The target is an HPr family phosphocarrier protein from Sphingomonadales.

Target sequence: MQARTISRSPQNFWGKRSEAGKRSAWGSNRLSKVSAQVLIVNKRGLHARASAKFVGTVAAMQGANVQVTKDRHSAAGGSILGLMMLGAAKGDEITISVEGSDAETQLAELVALIDTGFGED

Starting antibody Fv, with heavy (HC) and light (LC) chains each numbered sequentially: VH: QVQLVQSGAEVKKPGSSVKVSCKASGYSFRDLMISWVRQAPGQGLEYLGIIVRKFDYRNYNEKFKGRVTITADKSTSTAYMELSSLRSEDTAVYYCARIDQDPETQDRSVDVWGQGTMVTVSS VL: DVVMTQSPLSLPVTLGQPASISCRSSQSISINSPESALYWFQQRPGQSPRRLIYKASNRDSGVPDRFSGSGSGTDFTLKISRVEAEDVGVYYCMQSLFLPWTFGQGTKLEIK

The predicted pose of the binder on its target:
């Protein structure tokens, strides 16, 4: 597996892009929005069972706003129909976005679920 | 255009079953995505369940405790909803509705409704 | 289950005057900011429901521009800028983010 790139929303990235570690008073203690690009590794991809596991994981999260994007199409992480209809197959890349006060931990959990192939083949 | 034509009105006794059909035209059977919703007289709309043929996926509202079964017949492009162990409170108009596919956002809701099927449950 | 609460449930309106219907969800139905999985349907007397608004603010094809939707997250509004006689009926909001899909109770619009 290639290492995952995790990116943050610009509005939560401390004011100055050229000065590492410098922070503005805005947004750093309220909400984070983070994302990661992940490859689908299980044989069936985001089919009904895999999508249900993803949705169940999101449902257990508190205060998380989760979005999944494939190409130019997105679905809410809590929507099993939306996730299935993305049509993500083995080898496809998707982007997971999480917004909330615990977004980095929550994103890591979702990435791990995908990296383990939703516990399938 | 897409049309949904439902079977005719039915009068049923308590404890029996009813099976309502919904024939889709202008719509590929492989992409058949049908939701079922009911409306008791003078009441609001209530979700029963959904079939998404492309993924062989079905979901039922748990409120009905397994009394609802939704199926599809590819040879006739027809979806069916069967409600068992009928009670007087199941008296309602039953609608099938097509699930809209927004290719840009993959968002879903119903956009084409059948004409409705009145099911009356009485002694 | 996500509870959808509409107000008012009965809305008598004078012809030509504005009308506004509120819908509130018991939890966020945001798809991605600012989009929400919130839909408005109109049911004229004796007819099947008809979709008016999708994703909270988008008018369906053939829906007059006097209808508009707004809101996000948990609070949504359907507005009719100038009520016409053909607008008589019951209006429902629905969320489609979570299964089971759930509807508001309906708002009966009448001409007074």
């Amino acid at each position: 597996m290639q290492a995952r790139t995790i990116s943050r929303s610009p509005q939560n990235f401390w004011g100055k892009r050229s000065e590492a570690g410098k922070r503005s008073a805005w947004g750093s203690n309220r909400l984070s929005k983070v994302s990661a690009q992940v490859l689908i590794v299980n044989k069936r991809g985001l089919h009904a069972r895999a999508s249900a596991k993803f949705v169940g994981t999101v449902a257990a999260m508190q205060g998380a706003n989760v979005q999944v994007t494939k190409d130019r199409h997105s679905a809410a992480g809590g929507s099993i129909l939306g996730l299935m209809m993305l049509g993500a197959a083995k080898g496809d890349e998707i982007t997971i976005s999480v917004e909330g006060s615990d977004a980095e931990t929550q994103l890591a959990e979702l990435v791990a679920l995908i990296d383990t192939g939703f516990g399938e083949d | 255009q897409v049309q949904l034509v439902q079977s005719g009105a039915e009068v049923k006794k308590p404890g029996s079953s009813v099976k309502v059909s919904c024939k889709a035209s202008g719509y590929s059977f492989r992409d058949l995505m049908i939701s079922w919703v009911r409306q008791a007289p003078g009441q609001g709309l209530e979700y029963l369940g959904i079939i998404v043929r492309k993924f062989d996926y079905r979901n039922y509202n748990e409120k009905f405790k397994g009394r609802v079964t939704i199926t599809a017949d590819k040879s006739t492009s027809t979806a069916y909803m069967e409600l068992s162990s009928l009670r007087s409170e199941d008296t309602a108009v039953y609608y099938c509705a097509r699930i809209d596919q927004d290719p840009e956002t993959q968002d879903r809701s119903v956009d084409v409704w059948g004409q409705g099927t009145m099911v009356t449950v009485s002694s | 289950d996500v509870v959808m609460t509409q107000s008012p449930l009965s809305l008598p309106v004078t012809l030509g005057q504005p009308a506004s219907i509120s819908c509130r969800s018991s939890q966020s139905i945001s798809i991605n900011s600012p989009e929400s999985a919130l839909y408005w349907f109109q049911q004229r007397p004796g007819q099947s429901p008809r979709r008016l608004i999708y994703k909270a603010s988008n008018r369906d094809s053939g829906v007059p521009d006097r209808f508009s939707g707004s809101g996000s997250g948990t609070d949504f509004t359907l507005k009719i800028s100038r009520v016409e006689a053909e607008d008589v009926g019951v209006y429902y909001c629905m969320q489609s983010l979570f299964l089971p899909w759930t509807f508001g109770q309906g708002t009966k619009l009448e001409i007074k």

All structures and outcomes here are computed predictions, and none has been confirmed by experiment.

## Round 1: HC 103 and LC 31

Problem: What happens when the starting design takes HC Pro103 to Leu and LC Ile31 to Val?

Solution: Predicted binding is about the same, so the start remains the incumbent, the best design so far. HC 103 loses its backbone hydrogen bond to target His73, and the shorter LC Val31 only grazes target Ala76. The pose shifts and LC Leu99 meets target Leu81, which may offset the losses.

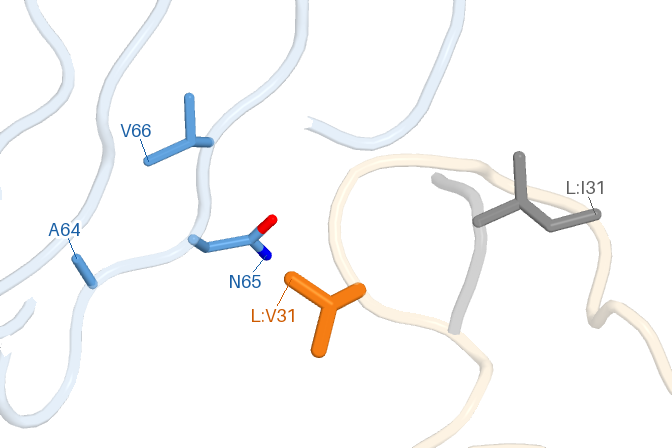
LC Ile31 to Val, with the old binder laid onto the new pose, shows the old side chain in gray, the new in orange, and target Ala64, Asn65 and Val66 in blue. In every panel, a dashed line is a polar contact in that particular model; the description keeps to bonds found in a majority of the models.

## Round 2: HC 103

Problem: What does HC Pro103 to Ala do alone?

Solution: It ties with the incumbent in silico and is set aside. The backbone hydrogen bond to target His73 fades to a faint contact, suggesting that this bond contributes little.

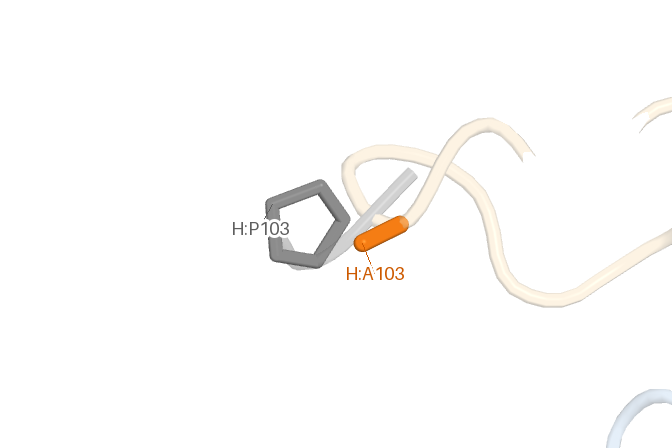
HC Pro103 to Ala has no target residue close enough to draw.

## Round 3: HC 100 and HC 108

Problem: How do HC Asp100 to Trp and HC Arg108 to Ser fare together?

Solution: The pair is predicted to strengthen binding, and both swaps are kept. HC Arg108 only brushes target Leu81 and Met85, whereas serine settles against Leu81, and HC Gln101 now reaches Met85. Removing a bulky charge may suit this hydrophobic patch. HC 100 has no steady target contact either way, but neither swap can be credited alone.

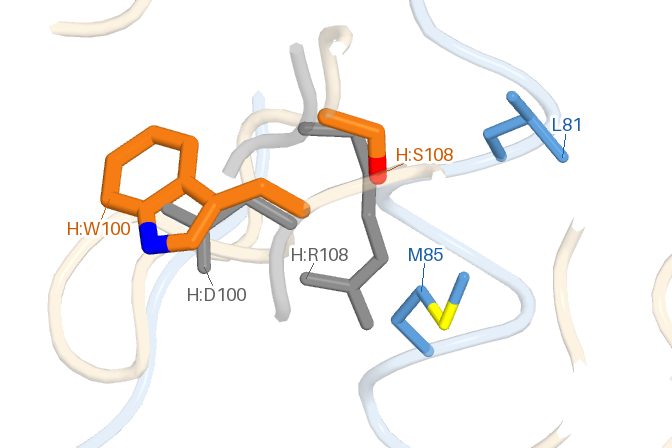
HC Arg108 to Ser and HC Asp100 to Trp appear with target Leu81 and Met85.

## Round 4: HC 55 and HC 106

Problem: What follows from HC Phe55 to Asn with HC Gln106 to Trp?

Solution: This variant underperforms in silico and is dropped. The smaller, polar HC Asn55 holds target Met84 but lets go of Met85. HC Trp106 stays against target His73 and reaches Met85, but loses glutamine's hydrogen bond to His73 and its contact with Ser74. Either swap could be responsible.

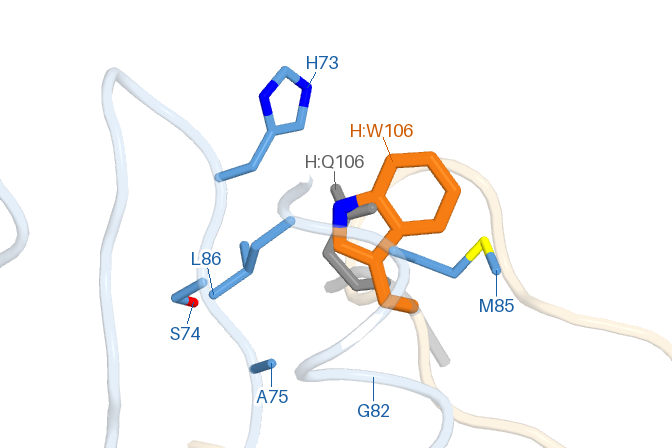
HC Gln106 to Trp is shown among target His73, Ser74, Ala75, Gly82, Met85 and Leu86.

## Round 5: LC 34

Problem: What is the effect of LC Pro34 to Ser, in CDR-L1?

Solution: It outperforms the incumbent in silico and is carried forward. Neither residue touches the target steadily. Elsewhere, HC Gln106 leaves target His73, hydrogen bond included, and meets Ala75. Freeing the loop from proline's rigidity may help, but the contacts give no clear explanation.

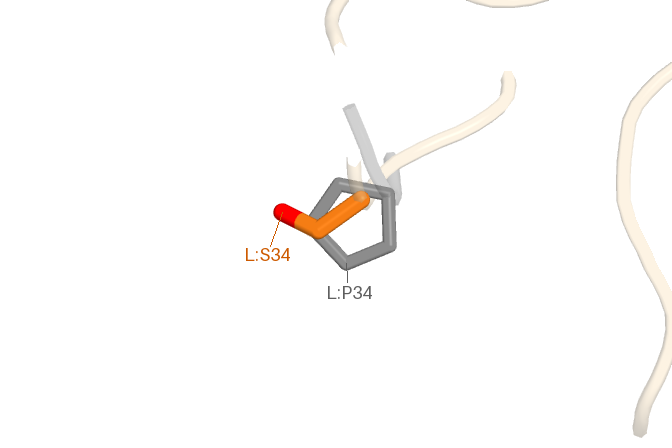
LC Pro34 to Ser is shown with no target residue in drawing range.

## Round 6: HC 101

Problem: How does the design respond to HC Gln101 to Leu, in CDR-H3?

Solution: The swap is predicted to weaken binding greatly, so glutamine stays. Both side chains rest on target Met85, but with leucine HC Met33 loses its own contact there. A branched, nonpolar residue may fit this spot poorly, even beside a methionine.

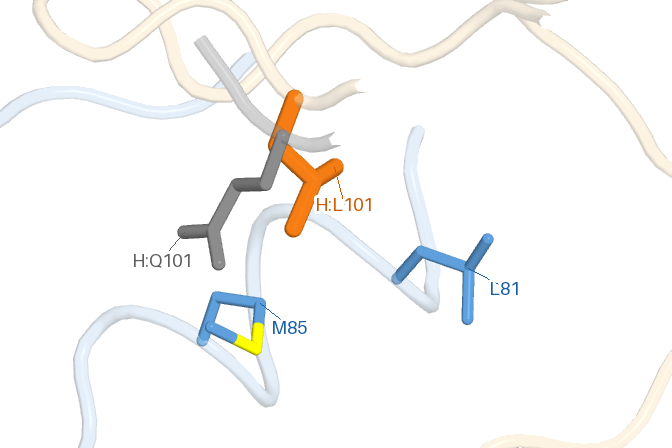
HC Gln101 to Leu appears beside target Leu81 and Met85.

## Round 7: HC 57

Problem: What comes of removing a hydroxyl with HC Tyr57 to Phe?

Solution: Predicted binding hardly moves, and tyrosine is retained. Either ring lies against target Ala48, Ile80, Leu81 and Met84, so the ring probably matters more than the hydroxyl on this nonpolar surface.

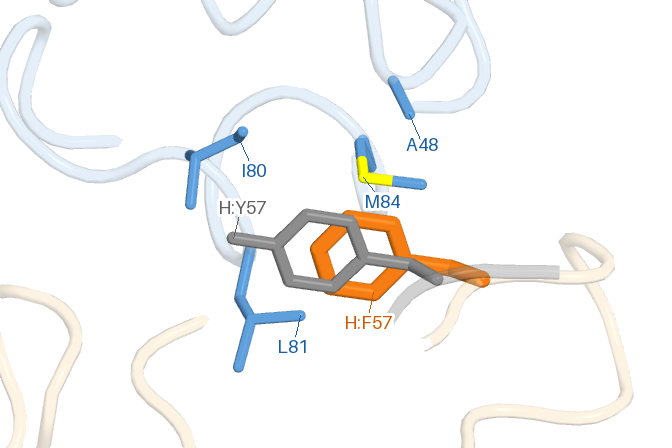
HC Tyr57 to Phe is drawn with target Ala48, Ile80, Leu81 and Met84.

## Round 8: HC 104

Problem: Where does HC Glu104 to Val leave the design?

Solution: It is level with the incumbent in silico and is not kept. Glutamate skims target His73 and Ser74. Valine forms a hydrogen bond with Ser74, backbone to backbone, and HC Gln106 also meets that serine, without evident benefit.

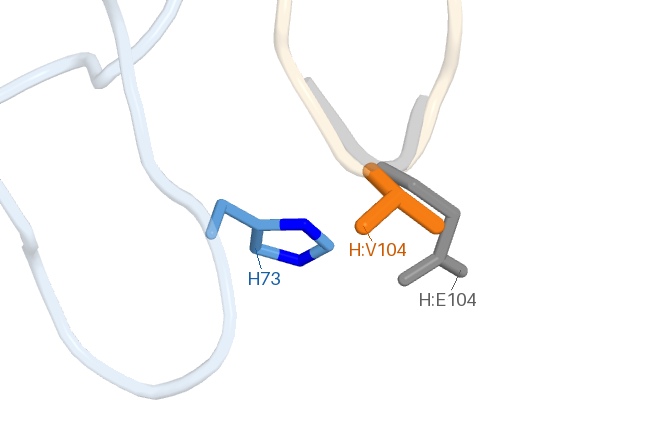
HC Glu104 to Val appears near target His73.

## Round 9: HC 55

Problem: What does HC Phe55 to Leu do in CDR-H2?

Solution: Leucine is predicted to strengthen binding and joins the incumbent. It preserves phenylalanine's contacts with target Met84 and Met85, while neighbouring HC Lys54 now leans on Met85. A smaller side chain that is still hydrophobic may let the loop fit the target helix more closely.

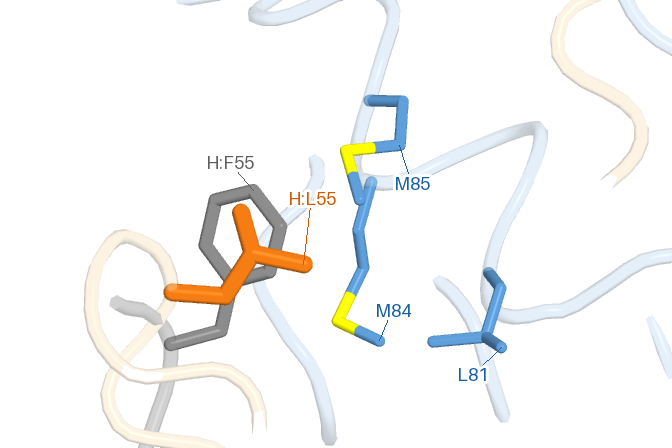
HC Phe55 to Leu is shown with target Leu81, Met84 and Met85.

## Round 10: HC 33

Problem: How does HC Met33 to Trp, in CDR-H1, compare?

Solution: It underperforms by a wide margin in silico and is rejected. Tryptophan presses on target Met85, which methionine only grazes, and contacts appear elsewhere with target Gly78, Ile80 and Leu81. However, HC Gln101 loses Met85, and HC Gln106 loses target Gly82 and Leu86. The large ring may be displacing CDR-H3 from the helix.

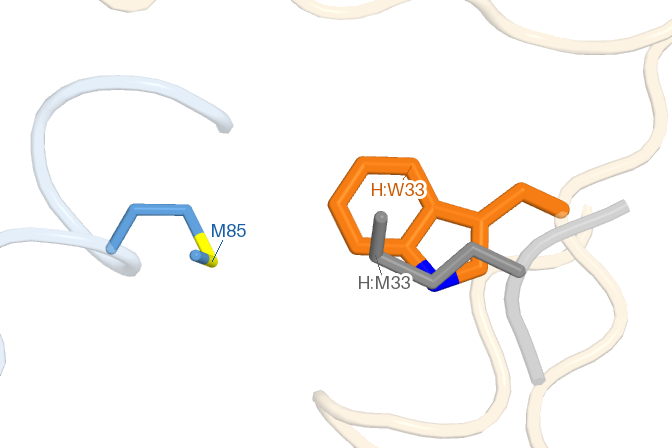
HC Met33 to Trp appears beside target Met85.

## Round 11: LC 32 and LC 97

Problem: What results from LC Asn32 to His plus LC Leu97 to Ile?

Solution: Together they are predicted to weaken binding, and neither is kept. Faint contacts become firmer, for LC His32 with target Gln67 and for LC Ile97 with target Ala76, Gly78 and Ser79. Yet LC Ile31 loses its backbone hydrogen bond to Gln67, and HC Gln106 trades target Leu86 for His73 and Ser74. These losses may outweigh the added packing.

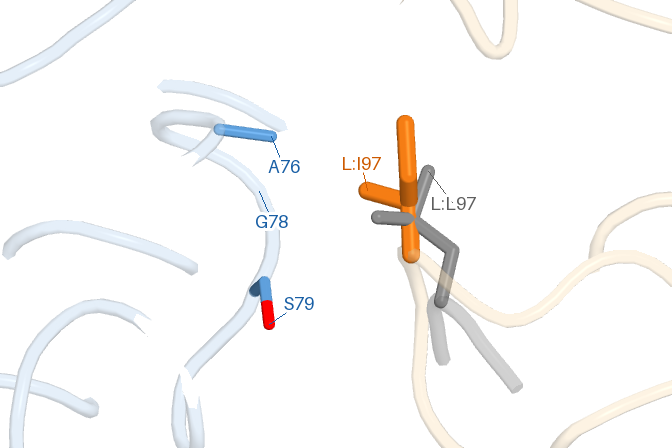
LC Leu97 to Ile is drawn with target Ala76, Gly78 and Ser79.

## Round 12: HC 101 and LC 98

Problem: How do HC Gln101 to Arg and LC Phe98 to Thr perform?

Solution: They match the incumbent in silico, and it stands. Arginine keeps the contact with target Met85, which HC Gln106 gains and HC Lys54 loses. LC 98 skims target Gly78 as before. Arginine may be tolerated because, like glutamine, it has a flexible stem and a polar tip.

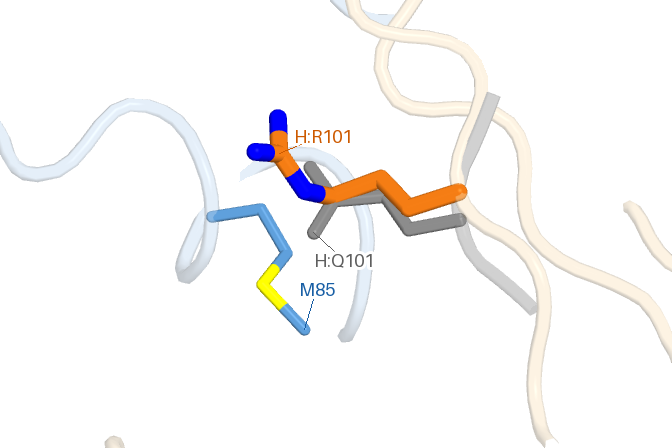
HC Gln101 to Arg is shown next to target Met85.

## Round 13: HC 101

Problem: What about an aromatic ring, with HC Gln101 to Tyr?

Solution: Tyrosine is predicted to weaken binding and is discarded. It keeps target Met85 and adds Gly82, and hydrogen bonds form elsewhere to target His73 and Ala76. But HC Gln106 loses target Gly82 and Leu86, and HC Lys54 loses Met85, suggesting that the rigid ring crowds its neighbours.

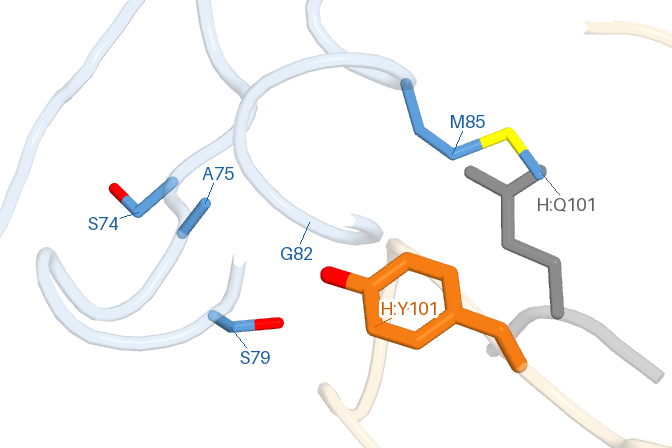
HC Gln101 to Tyr appears among target Ser74, Ala75, Ser79, Gly82 and Met85.

## Round 14: HC 106

Problem: What happens with HC Gln106 to Gly?

Solution: Glycine underperforms in silico, leaving the incumbent in place. Glutamine lies across target Ala75, Gly82 and Leu86, whereas glycine merely brushes Ser74 and Gly82. New contacts elsewhere, with target Ala59, Gly78 and Ile80, apparently cannot replace the missing side chain.

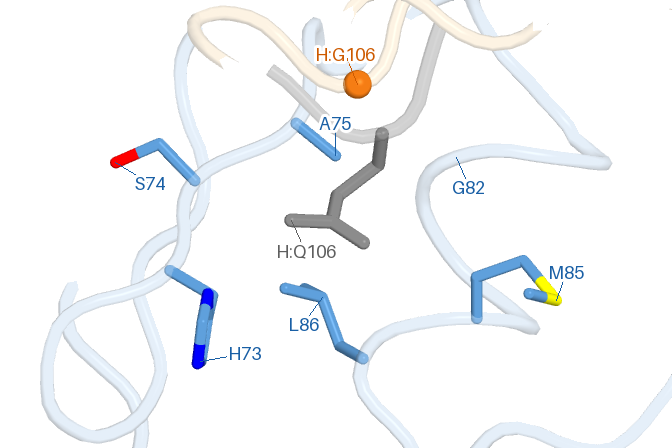
HC Gln106 to Gly is drawn with target His73, Ser74, Ala75, Gly82, Met85 and Leu86.

## Round 15: LC 97 and LC 99

Problem: What do LC Leu97 to Ser and LC Leu99 to Trp do in CDR-L3?

Solution: They are predicted to weaken binding sharply and are dropped. Both leucines touch the target only lightly. LC Ser97 gains a main-chain hydrogen bond with target Ser79, while LC Trp99 grazes Gly78 instead of Ile80. As in round 11, LC Ile31 loses its bond to target Gln67, which may contribute, though neither swap can be singled out.

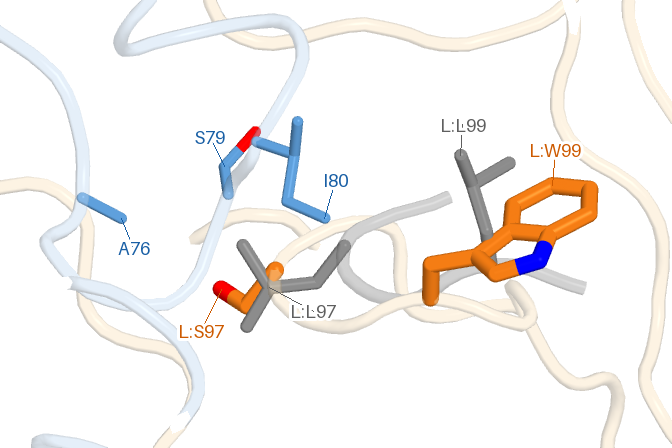
LC Leu97 to Ser and LC Leu99 to Trp appear with target Ala76, Ser79 and Ile80.

## Round 16: LC 98

Problem: How does adding a charge with LC Phe98 to Arg play out?

Solution: Predicted binding is essentially unchanged, and phenylalanine stays. Both residues only just reach target Gly78, consistent with a tolerant position at the rim.

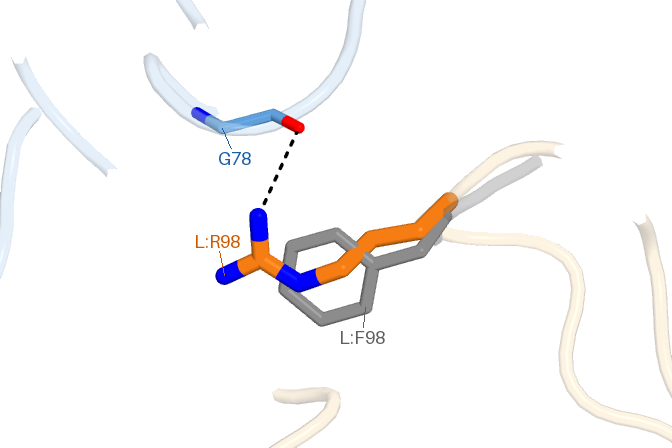
LC Phe98 to Arg is shown near target Gly78.

## Round 17: HC 106 and LC 98

Problem: What is the result of HC Gln106 to Leu with LC Phe98 to Thr?

Solution: The pair draws even in silico and is not adopted. HC Leu106 retains target Ala75 and Leu86 and exchanges Gly82 for Met85, while LC 98 still skims target Gly78. Set beside glycine, this suggests that HC 106 needs some bulk more than it needs an amide.

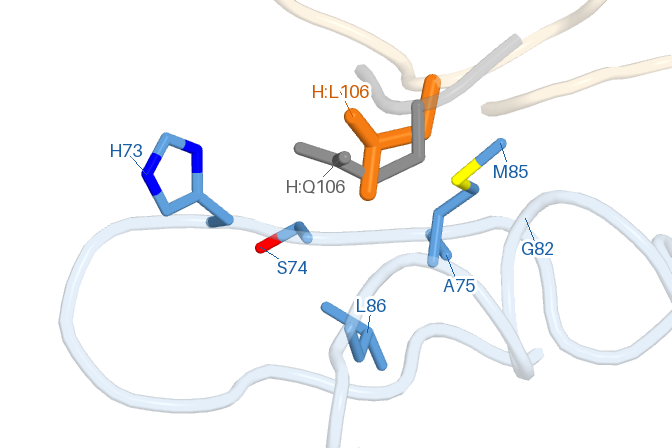
HC Gln106 to Leu appears among target His73, Ser74, Ala75, Gly82, Met85 and Leu86.

## What the predictions favor

The best design is the incumbent from round 9, which far outperforms the start in silico and has a confidently modelled interface. It carries HC Phe55 to Leu, HC Asp100 to Trp, HC Arg108 to Ser and LC Pro34 to Ser.

Final sequence: VH: QVQLVQSGAEVKKPGSSVKVSCKASGYSFRDLMISWVRQAPGQGLEYLGIIVRKLDYRNYNEKFKGRVTITADKSTSTAYMELSSLRSEDTAVYYCARIWQDPETQDSSVDVWGQGTMVTVSS VL: DVVMTQSPLSLPVTLGQPASISCRSSQSISINSSESALYWFQQRPGQSPRRLIYKASNRDSGVPDRFSGSGSGTDFTLKISRVEAEDVGVYYCMQSLFLPWTFGQGTKLEIK

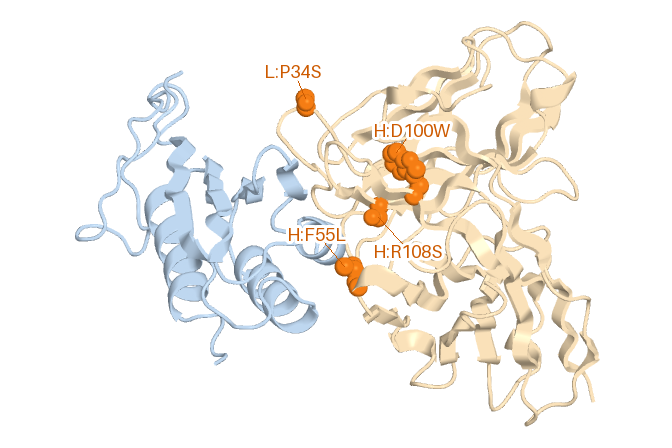
The whole final complex shows the target in pale blue, the binder in pale orange, and side chains that differ from the start as orange spheres.

The predictions favor a binder that covers the target's hydrophobic helical patch of Leu81, Met84, Met85 and Leu86 without crowding it. CDR-H2 does so through HC Ile50, Lys54, Leu55 and Tyr57, with leucine preferred to phenylalanine at HC 55 and either tyrosine or phenylalanine accepted at HC 57. In CDR-H3, HC 101 appears to need a flexible, polar-tipped side chain against target Met85, and HC 106 enough bulk to reach target Ala75 and Leu86.

The favored designs also preserve the backbone hydrogen bond from LC Ile31 to target Gln67, keep LC Ser34, and pair HC Trp100 with HC Ser108. LC 98, HC 103 and HC 104 tolerate the swaps tried.

The predictions argue against tryptophan at HC 33, leucine or tyrosine at HC 101, glycine at HC 106, and the paired swaps of rounds 4, 11 and 15. On this target, added contacts tend not to improve predicted binding when they cost HC Gln106 its place on the helix or LC Ile31 its hydrogen bond.